# Mutating an antibody Fv against an Actinomycetota VOC family protein

The target, a VOC family protein from Actinomycetota: MTVVVSGLHHVSIRVQDPDRARDFYEKTLGLPFIEIPVDRAYVAGWKGHPPEGKLLATQIGSTFLILAPPLEGTPDDDRFSERRIGVDHLAFGVDDPAVLEEVVSALEAASVPTAGIEIDPVLGKSYVAFRDPDNVQWEFYLAT

The starting antibody Fv: VH: EVQLVESGGGLVQPGGSLRLSCAASGFTFGFSFMTWVRQAPGKGLEWVSVIYGEEYTYYADSVKGRFTISRHNSKNTLFLQMNSLRAEDTAVYYCARNDFFLQRSVWGQGTTVTVSS VL: DIQMTQSPSSLSASVGDRVTITCRASQSVAIFLNWYQQKPGKAPKLLIFAANTLQTGAPSRFSGSGSGTDFTLTISSLQPEDFATYYCQQYKSLKFGTFGQGTKLEIK

Backbone model:
């Protein structure tokens, strides 16, 4: 049996501070978000979710990126680490190489560490790597 | 599989009241933004009201204080209570689910409300 | 609170024509804009969401562009079944999804 999917529908990232995360993704990266209020009935079946709050979401083509508040009991100083078994990094695909130059300029202007434009030695494609405020590893990766 | 069916429209005098119903099937009702949208004869679409869960209700200024949106989750039914009706409330009223996360919208066929002496 | 203005209010075109309809928001809605098609006596159907993403099952001759305050719906080669009224709707606030006034497309 082969399962046919229409794509990756969404990725949800836990962030310590949704407003801080929104500032980074919107102001530095230019990704606009909308607020989705979390109804009490909606969260009643989810352990560890805040009883009230909001999700932040943006669309990236047919895929959503969701920023969610921490689960109950999350340590205040917890951050992403690729040393834990699970996700290593995420990447935005871009078709226009000029976007990579714009991203580097925006990251530098915001004092976000980056090595600039790098080359993937396996595929020969250009990319820009960086971390969000919760240390999540991201790339902008040339898809063409 | 997903269906919305409106009912409760009819002829009513100015100042009167009417209650619209929208029966939903094929989805989990309590997790959707449920919306009433109306369309006066020969006119465009006008957003009227929205409910999310039991606590988040919002209204267009033209109906605020006169209309009340509500829902009965166990019966998968959305309601619009319309009081103090005016001639300008005459329209086809659509029940809709505009689902940001499912990237689709589902609309009923509409129910006609006529406010006339 | 966000007002949506469509242009033109109506237009006539022939089968095979390229048709362009515009929508302007009174303040930025970023990419959060839908396009709907409504045929007489029917409920609206979603064609495009997120300004430029074609709804599953919608014909590929429909496309959307724009961001911020200015948006465009394009039909690359008009077909007889495209006779309808087209609406834009902003959803920057999921609570207050206002519509443009509509553009009636008539086929000559």
């Amino acid at each position: 049996m082969t399962v046919v999917v229409s794509g990756l529908h969404h990725v949800s990232i836990r962030v310590q501070d949704p407003d801080r995360a929104r500032d980074f993704y919107e102001k530095t990266l230019g990704l606009p978000f909308i607020e989705i209020p979390v109804d009490r009935a909606y969260v009643a079946g989810w352990k560890g979710h805040p009883p009230e709050g909001k999700l932040l979401a943006t669309q990236i083509g047919s895929t959503f990126l969701i920023l969610a508040p921490p689960l109950e009991g999350t340590p205040d100083d917890d951050r992403f680490s690729e040393r834990r078994i699970g996700v290593d990094h995420l990447a935005f695909g871009v078709d226009d190489p000029a976007v990579l130059e714009e991203v580097v300029s925006a990251l530098e202007a915001a004092s976000v560490p980056t090595a600039g434009i790098e080359i993937d030695p396996v595929l020969g494609k250009s990319y820009v790597a960086f971390r969000d405020p919760d240390n999540v590893q991201w790339e902008f990766y040339l898809a063409t | 599989e997903v269906q919305l069916v409106e009912s409760g429209g009819g002829l009513v005098q100015p100042g009167g009241s009417l209650r619209l119903s929208c029966a939903a099937s094929g989805f989990t009702f309590g997790f959707s933004f449920m919306t009433w949208v109306r369309q006066a004869p020969g006119k465009g679409l006008e957003w009227v009201s929205v409910i999310y869960g039991e606590e988040y209700t919002y209204y267009a200024d033209s109906v605020k204080g006169r209309f009340t949106i509500s829902r009965h989750n166990s019966k998968n039914t959305l309601f619009l209570q319309m009081n103090s009706l005016r001639a300008e409330d005459t329209a086809v009223y659509y029940c809709a689910r505009n689902d940001f996360f499912l990237q689709r919208s589902v609309w009923g066929q509409g129910t006609t409300v006529t406010v006339s002496s | 609170d966000i007002q949506m203005t469509q242009s033109p209010s109506s237009l006539s075109a022939s089968v095979g024509d390229r048709v362009t309809i515009t929508c302007r928001a009174s303040q930025s809605v970023a990419i959060f804009l839908n396009w709907y098609q409504q045929k007489p006596g029917k409920a609206p159907k979603l064609l495009i969401f997120a300004a430029n993403t074609l709804q599953t099952g919608a014909p590929s001759r429909f496309s959307g562009s724009g961001s911020g305050t200015d948006f465009t719906l394009t039909i690359s080669s008009l077909q007889p079944e495209d006779f309808a009224t087209y609406y834009c709707q902003q959803y920057k606030s999921l609570k207050f999804g206002t519509f443009g006034q509509g553009t009636k497309l008539e086929i000559k």

Residues are numbered sequentially along each chain, not by an antibody scheme. Nothing here has been made or assayed, so all structures and binding effects are predictions.

The site is a largely hydrophobic patch of target strands, including Ile34, Ile36, Ala57, Phe64 and Ile66, on which heavy-chain Phe100 and Phe101 rest. Heavy-chain CDR-H2 meets target Pro37 to Asp39, while the light chain covers target Pro32 to Ile34 and Gln59. Each variant is compared with its parent, the best design so far.

## 1. Heavy-chain Y52W and Y56D

Both CDR-H2 tyrosines lie against target Pro37, and Tyr56 also reaches target Val38 and Asp39. The double mutation is predicted to improve binding, and the variant becomes the parent.

Trp52 now packs against target Asp39, Asp56 only grazes target Pro37, and heavy-chain Glu54 loses its backbone hydrogen bond to target Asp39. The larger ring may fit better beside a smaller neighbour, but neither mutation can be credited alone.

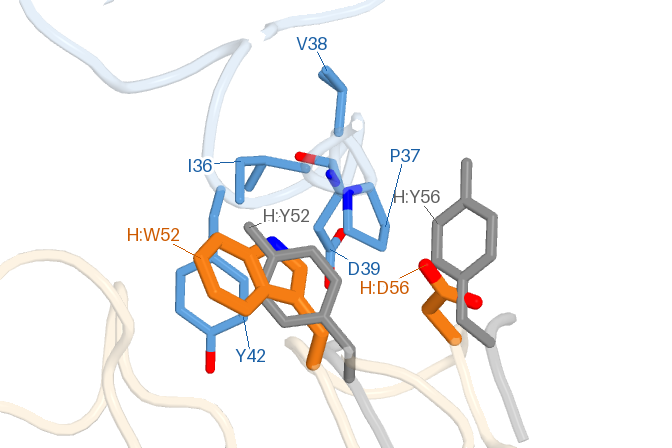
Heavy-chain Y52W and Y56D near target Pro37, Val38 and Asp39, with old side chains gray, new ones orange and target residues blue. These views use one predicted model apiece and draw its polar contacts as dashes; a bond that most other predictions lack is treated as absent in the text.

## 2. Light-chain I31F

Ile31 in CDR-L1 brushes target Pro32, Thr58 and Gln59. With phenylalanine here, computed binding is essentially unchanged, so the parent stays. The ring does settle against target Pro32 and Gln59, but that extra packing apparently adds little.

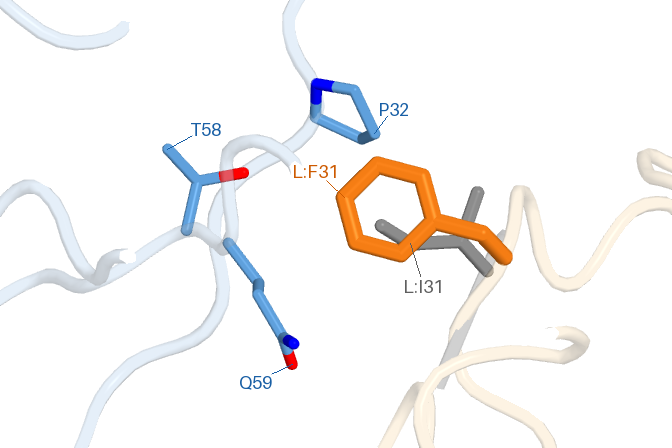
Light-chain I31F with target Pro32, Thr58 and Gln59.

## 3. Heavy-chain W52F and E55K

Trp52 rests against target Asp39, while Glu55 has no consistent partner. This variant is expected to be a weaker binder and is set aside. Phe52 lies on target Pro37 instead, and Lys55 finds no partner either. The smaller ring, the reversed charge or both could be responsible.

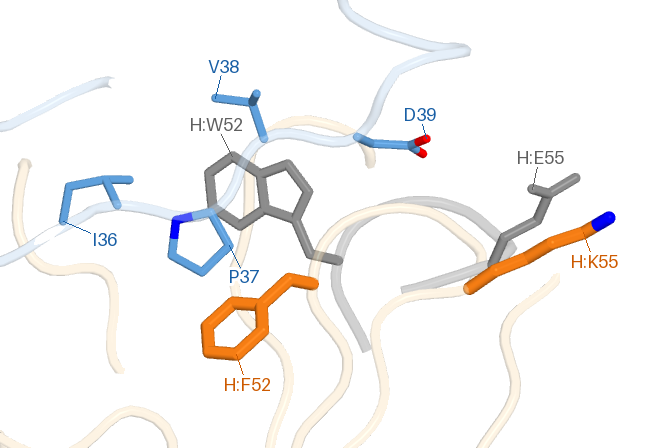
Heavy-chain W52F and E55K near target Ile36 to Asp39.

## 4. Heavy-chain F31L and L102G

Phe31 in CDR-H1 contacts target Trp46, and Leu102 in CDR-H3 just reaches target His9. Computed binding goes down, and neither mutation is kept. The variant cannot be placed reliably on the target. Losing an aromatic contact and loosening CDR-H3 with glycine are both plausible costs.

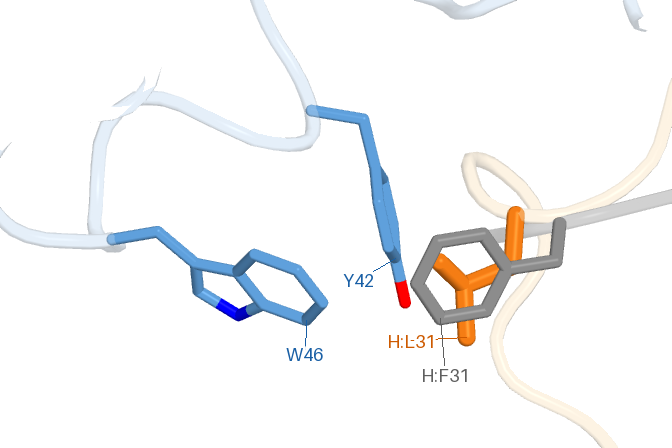
Heavy-chain F31L with target Tyr42 and Trp46.

## 5. Light-chain Y91H and K95Y

In CDR-L3, Tyr91 hydrogen-bonds to target Gln59, and Lys95 makes no lasting contact. The pair is predicted to impair binding severely and is dropped. No trustworthy complex emerges. Histidine may be too short to stand in for Tyr91, although Tyr95 could also disturb the loop.

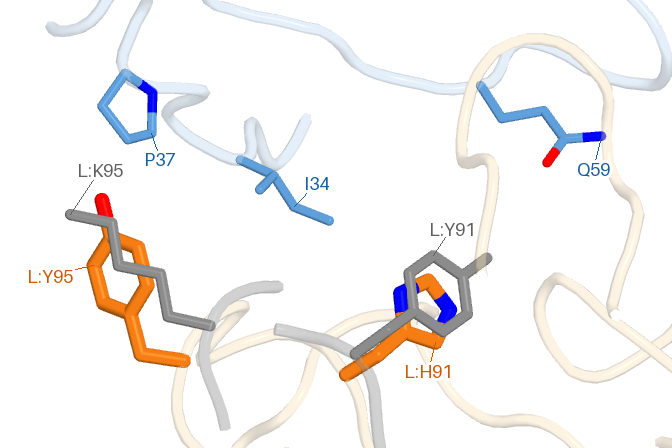
Light-chain Y91H and K95Y with target Ile34, Pro37 and Gln59.

## 6. Heavy-chain D56S and light-chain F32L

Heavy-chain Asp56 skims target Pro37, whereas light-chain Phe32 lies across target Pro32, Phe33 and Ile34. The result is expected to be a much weaker binder, so the parent stands. Its binding mode is uncertain. The lost ring is the more obvious suspect, but this variant cannot separate the two mutations.

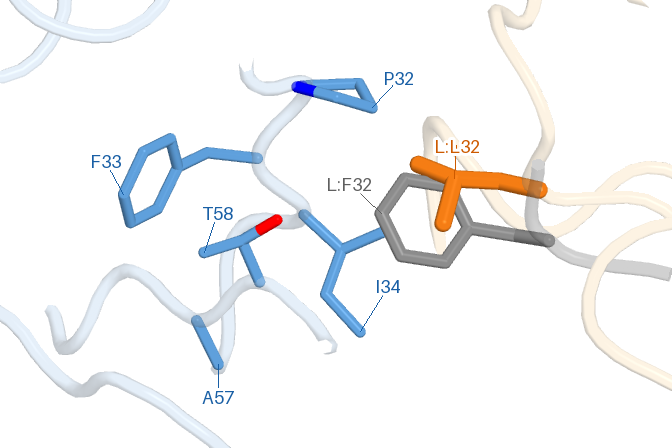
Light-chain F32L with target Pro32, Phe33 and Ile34.

## 7. Heavy-chain L102P

Leu102 has only its marginal contact with target His9. Proline lowers computed binding and is not retained. There is no dependable model of the complex, but proline restricts the backbone and removes an amide hydrogen. That may distort the loop carrying heavy-chain Phe100 and Phe101.

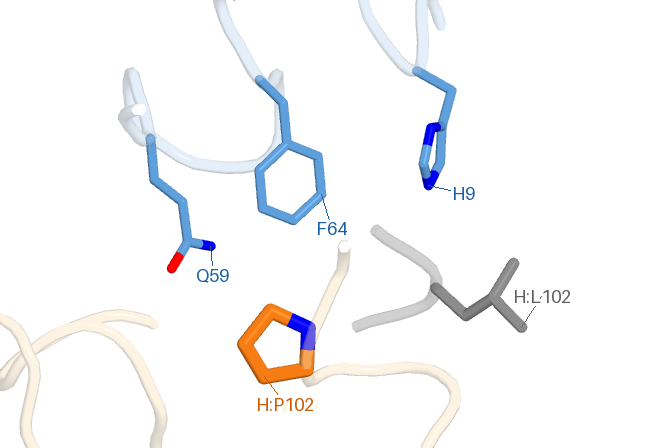
Heavy-chain L102P, overlaid on the parent's pose, with target His9, Gln59 and Phe64.

## 8. Light-chain F32L

Phe32, which covers target Pro32 to Ile34, now changes alone. Computed binding falls steeply, and the phenylalanine stays. Again the Fv has no convincing placement. This mutation is enough to account for the loss in variant 6, probably because branched leucine cannot replace a broad, flat ring over this stretch.

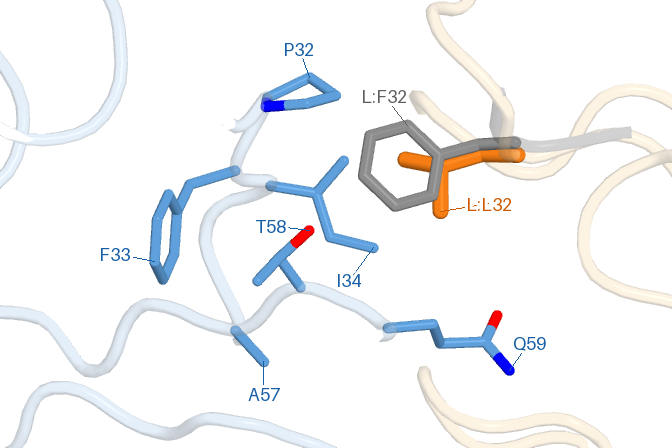
Light-chain F32L, overlaid on the parent's pose, with target Pro32, Phe33 and Ile34.

## 9. Heavy-chain G53Y and F100L

The Gly53 backbone hydrogen-bonds to target Asp39, and Phe100 sits among target Ile34, Ile36, Ala57, Gln59 and Phe64. Together the mutations are predicted to impair binding, and both are discarded.

Tyr53 packs along target Pro37 to Asp39 and hydrogen-bonds to the target Val38 backbone, but Leu100 holds on to target Ile36 alone. Poorer filling of the hydrophobic centre may outweigh the new contacts, though neither mutation is tested separately.

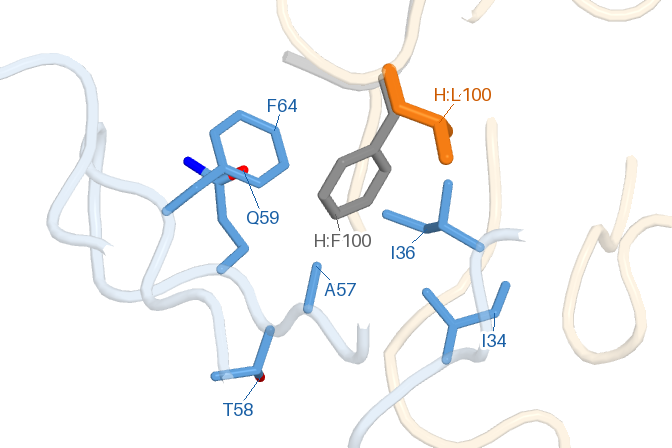
Heavy-chain F100L with target Ile34, Ile36, Ala57, Gln59 and Phe64.

## 10. Light-chain K92R

Lys92 in CDR-L3 makes glancing contact with target Ile34. The arginine variant is expected to be a stronger binder and takes over as parent. Arg92 keeps the positive charge and offers more hydrogen-bond donors, yet it shows only the same faint contact, so this model leaves the gain unexplained.

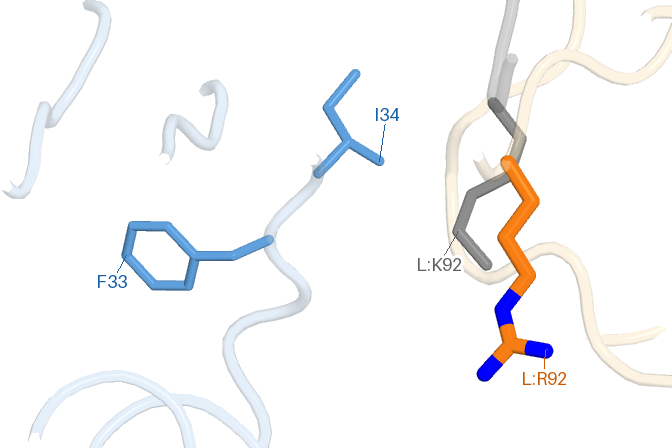
Light-chain K92R with target Phe33 and Ile34.

## 11. Heavy-chain F31S

In the current parent, Phe31 nestles against target Val38 and Leu55. Computed binding drops with serine, which is not carried forward. Ser31 touches target Tyr42 instead, and is presumably too small and polar to cover the hydrophobic pair. Variant 4 also removed this ring, consistent with a preference for an aromatic residue.

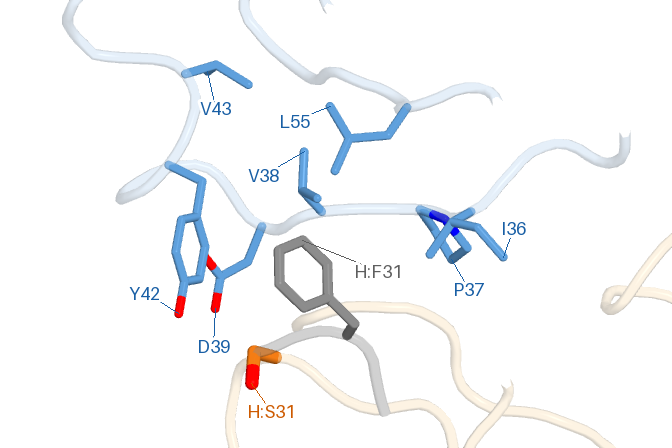
Heavy-chain F31S with target Val38, Tyr42 and Leu55.

## 12. Light-chain Y91M

Tyr91 now rests on target Ile34. Methionine is predicted to weaken binding, leaving the parent in place. Met91 hardly reaches that isoleucine. Taken with variant 5, this suggests that tyrosine's size and shape matter, since neither a flexible chain nor a smaller ring has matched it.

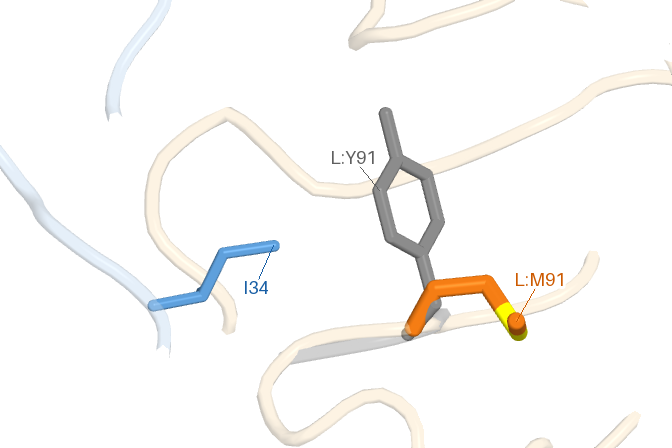
Light-chain Y91M with target Ile34.

## 13. Heavy-chain Q103R

Gln103 in CDR-H3 hydrogen-bonds to target Gln59 and leans on target Phe64. Computed binding goes up, making this variant the parent.

Arg103 retains the contact with target Phe64, packs against target Ser62 and hydrogen-bonds to that serine's backbone in place of target Gln59. Its long side chain probably suits the edge of the patch, lying along the ring while its polar tip reaches the loop.

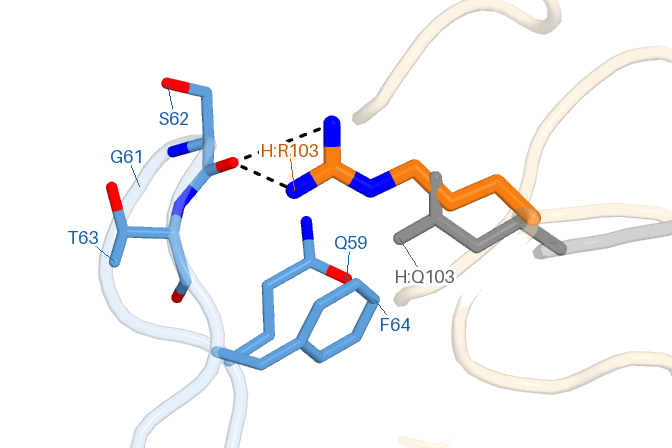
Heavy-chain Q103R with target Gln59, Ser62 and Phe64.

## 14. Heavy-chain D56Y

Asp56 sits close to target Glu52, a pairing of like charges, and this mutation restores the starting tyrosine. It is predicted to impair binding greatly, so aspartate remains.

The complex can no longer be modelled with confidence. Removing a repulsion would ordinarily help, so the contacts do not explain the loss. Tyrosine may be too bulky now that heavy-chain position 52 holds tryptophan.

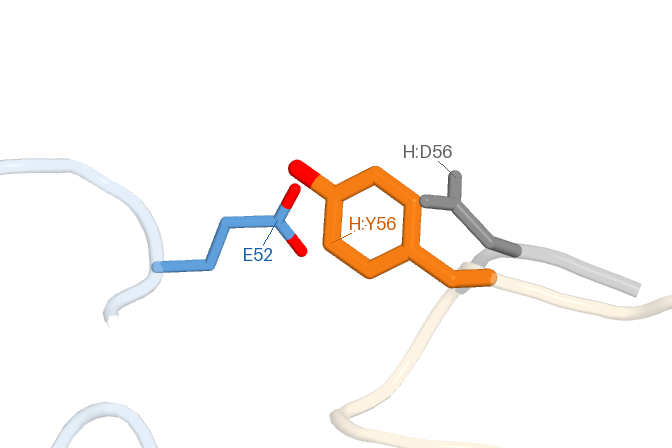
Heavy-chain D56Y, overlaid on the parent's pose, with target Glu52.

## 15. Heavy-chain E55K

Glu55 lies just within reach of target Arg40. With lysine, the Fv is expected to be a weaker binder, and the mutation is rejected.

Lys55 has no stable contact, although heavy-chain Phe31 gains one with target Val43. A positive charge near target Arg40 is probably unfavourable, and it may have contributed to the loss in variant 3.

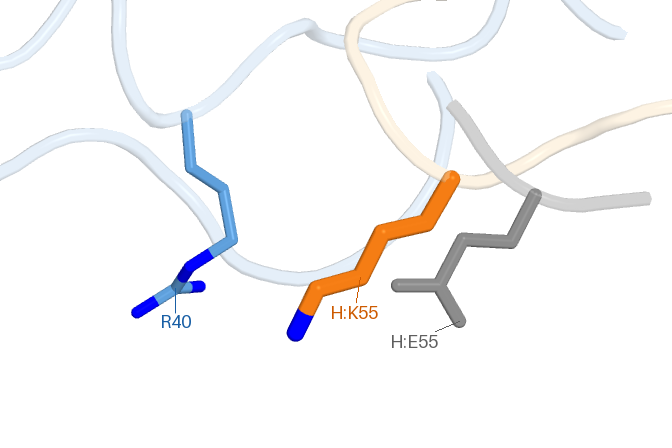
Heavy-chain E55K with target Arg40.

## The resulting design and what the target favors

Variant 13 is the best overall, carrying heavy-chain Y52W, Y56D and Q103R and light-chain K92R: VH: EVQLVESGGGLVQPGGSLRLSCAASGFTFGFSFMTWVRQAPGKGLEWVSVIWGEEDTYYADSVKGRFTISRHNSKNTLFLQMNSLRAEDTAVYYCARNDFFLRRSVWGQGTTVTVSS VL: DIQMTQSPSSLSASVGDRVTITCRASQSVAIFLNWYQQKPGKAPKLLIFAANTLQTGAPSRFSGSGSGTDFTLTISSLQPEDFATYYCQQYRSLKFGTFGQGTKLEIK

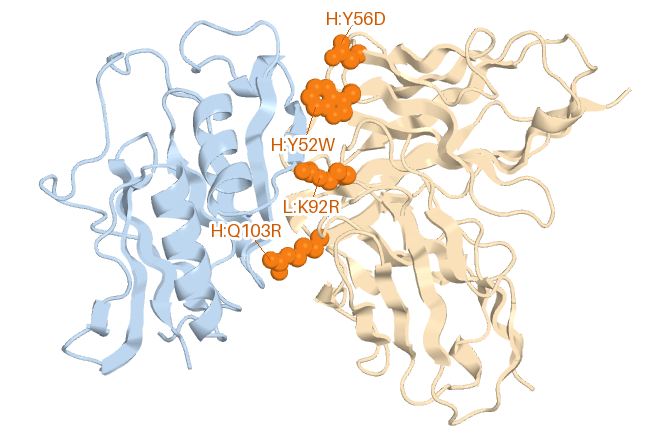
The final complex, with the target pale blue, the binder pale orange and side chains that differ from the start as orange spheres.

This design is predicted to bind far more strongly than the starting Fv, though its modelled interface is only moderately certain. Here light-chain Arg92 forms a salt bridge with target Glu26 and hydrogen-bonds to the target Phe33 backbone. That may explain its benefit, despite the like charge of target Arg22 nearby.

The predictions favor aromatic rings over the hydrophobic surface. Heavy-chain Phe100 and Phe101 cover the centre around target Ile36 and Phe64, although Phe101 is never varied and Phe100 only in a pair. Light-chain Phe32 and Tyr91 cover target Ile34, and heavy-chain Phe31 meets target Val38. Beside target Pro37, heavy-chain Trp52 with the small Asp56 is the preferred combination.

At the rim, the models favor arginine at heavy-chain 103 and light-chain 92, each reaching the target backbone. They also support keeping CDR-H2 acidic near target Arg40, which forms a salt bridge with heavy-chain Glu54. They argue against shrinking the interface rings, above all light-chain Phe32, and against heavy-chain Pro102, Lys55, or Tyr56 alongside Trp52.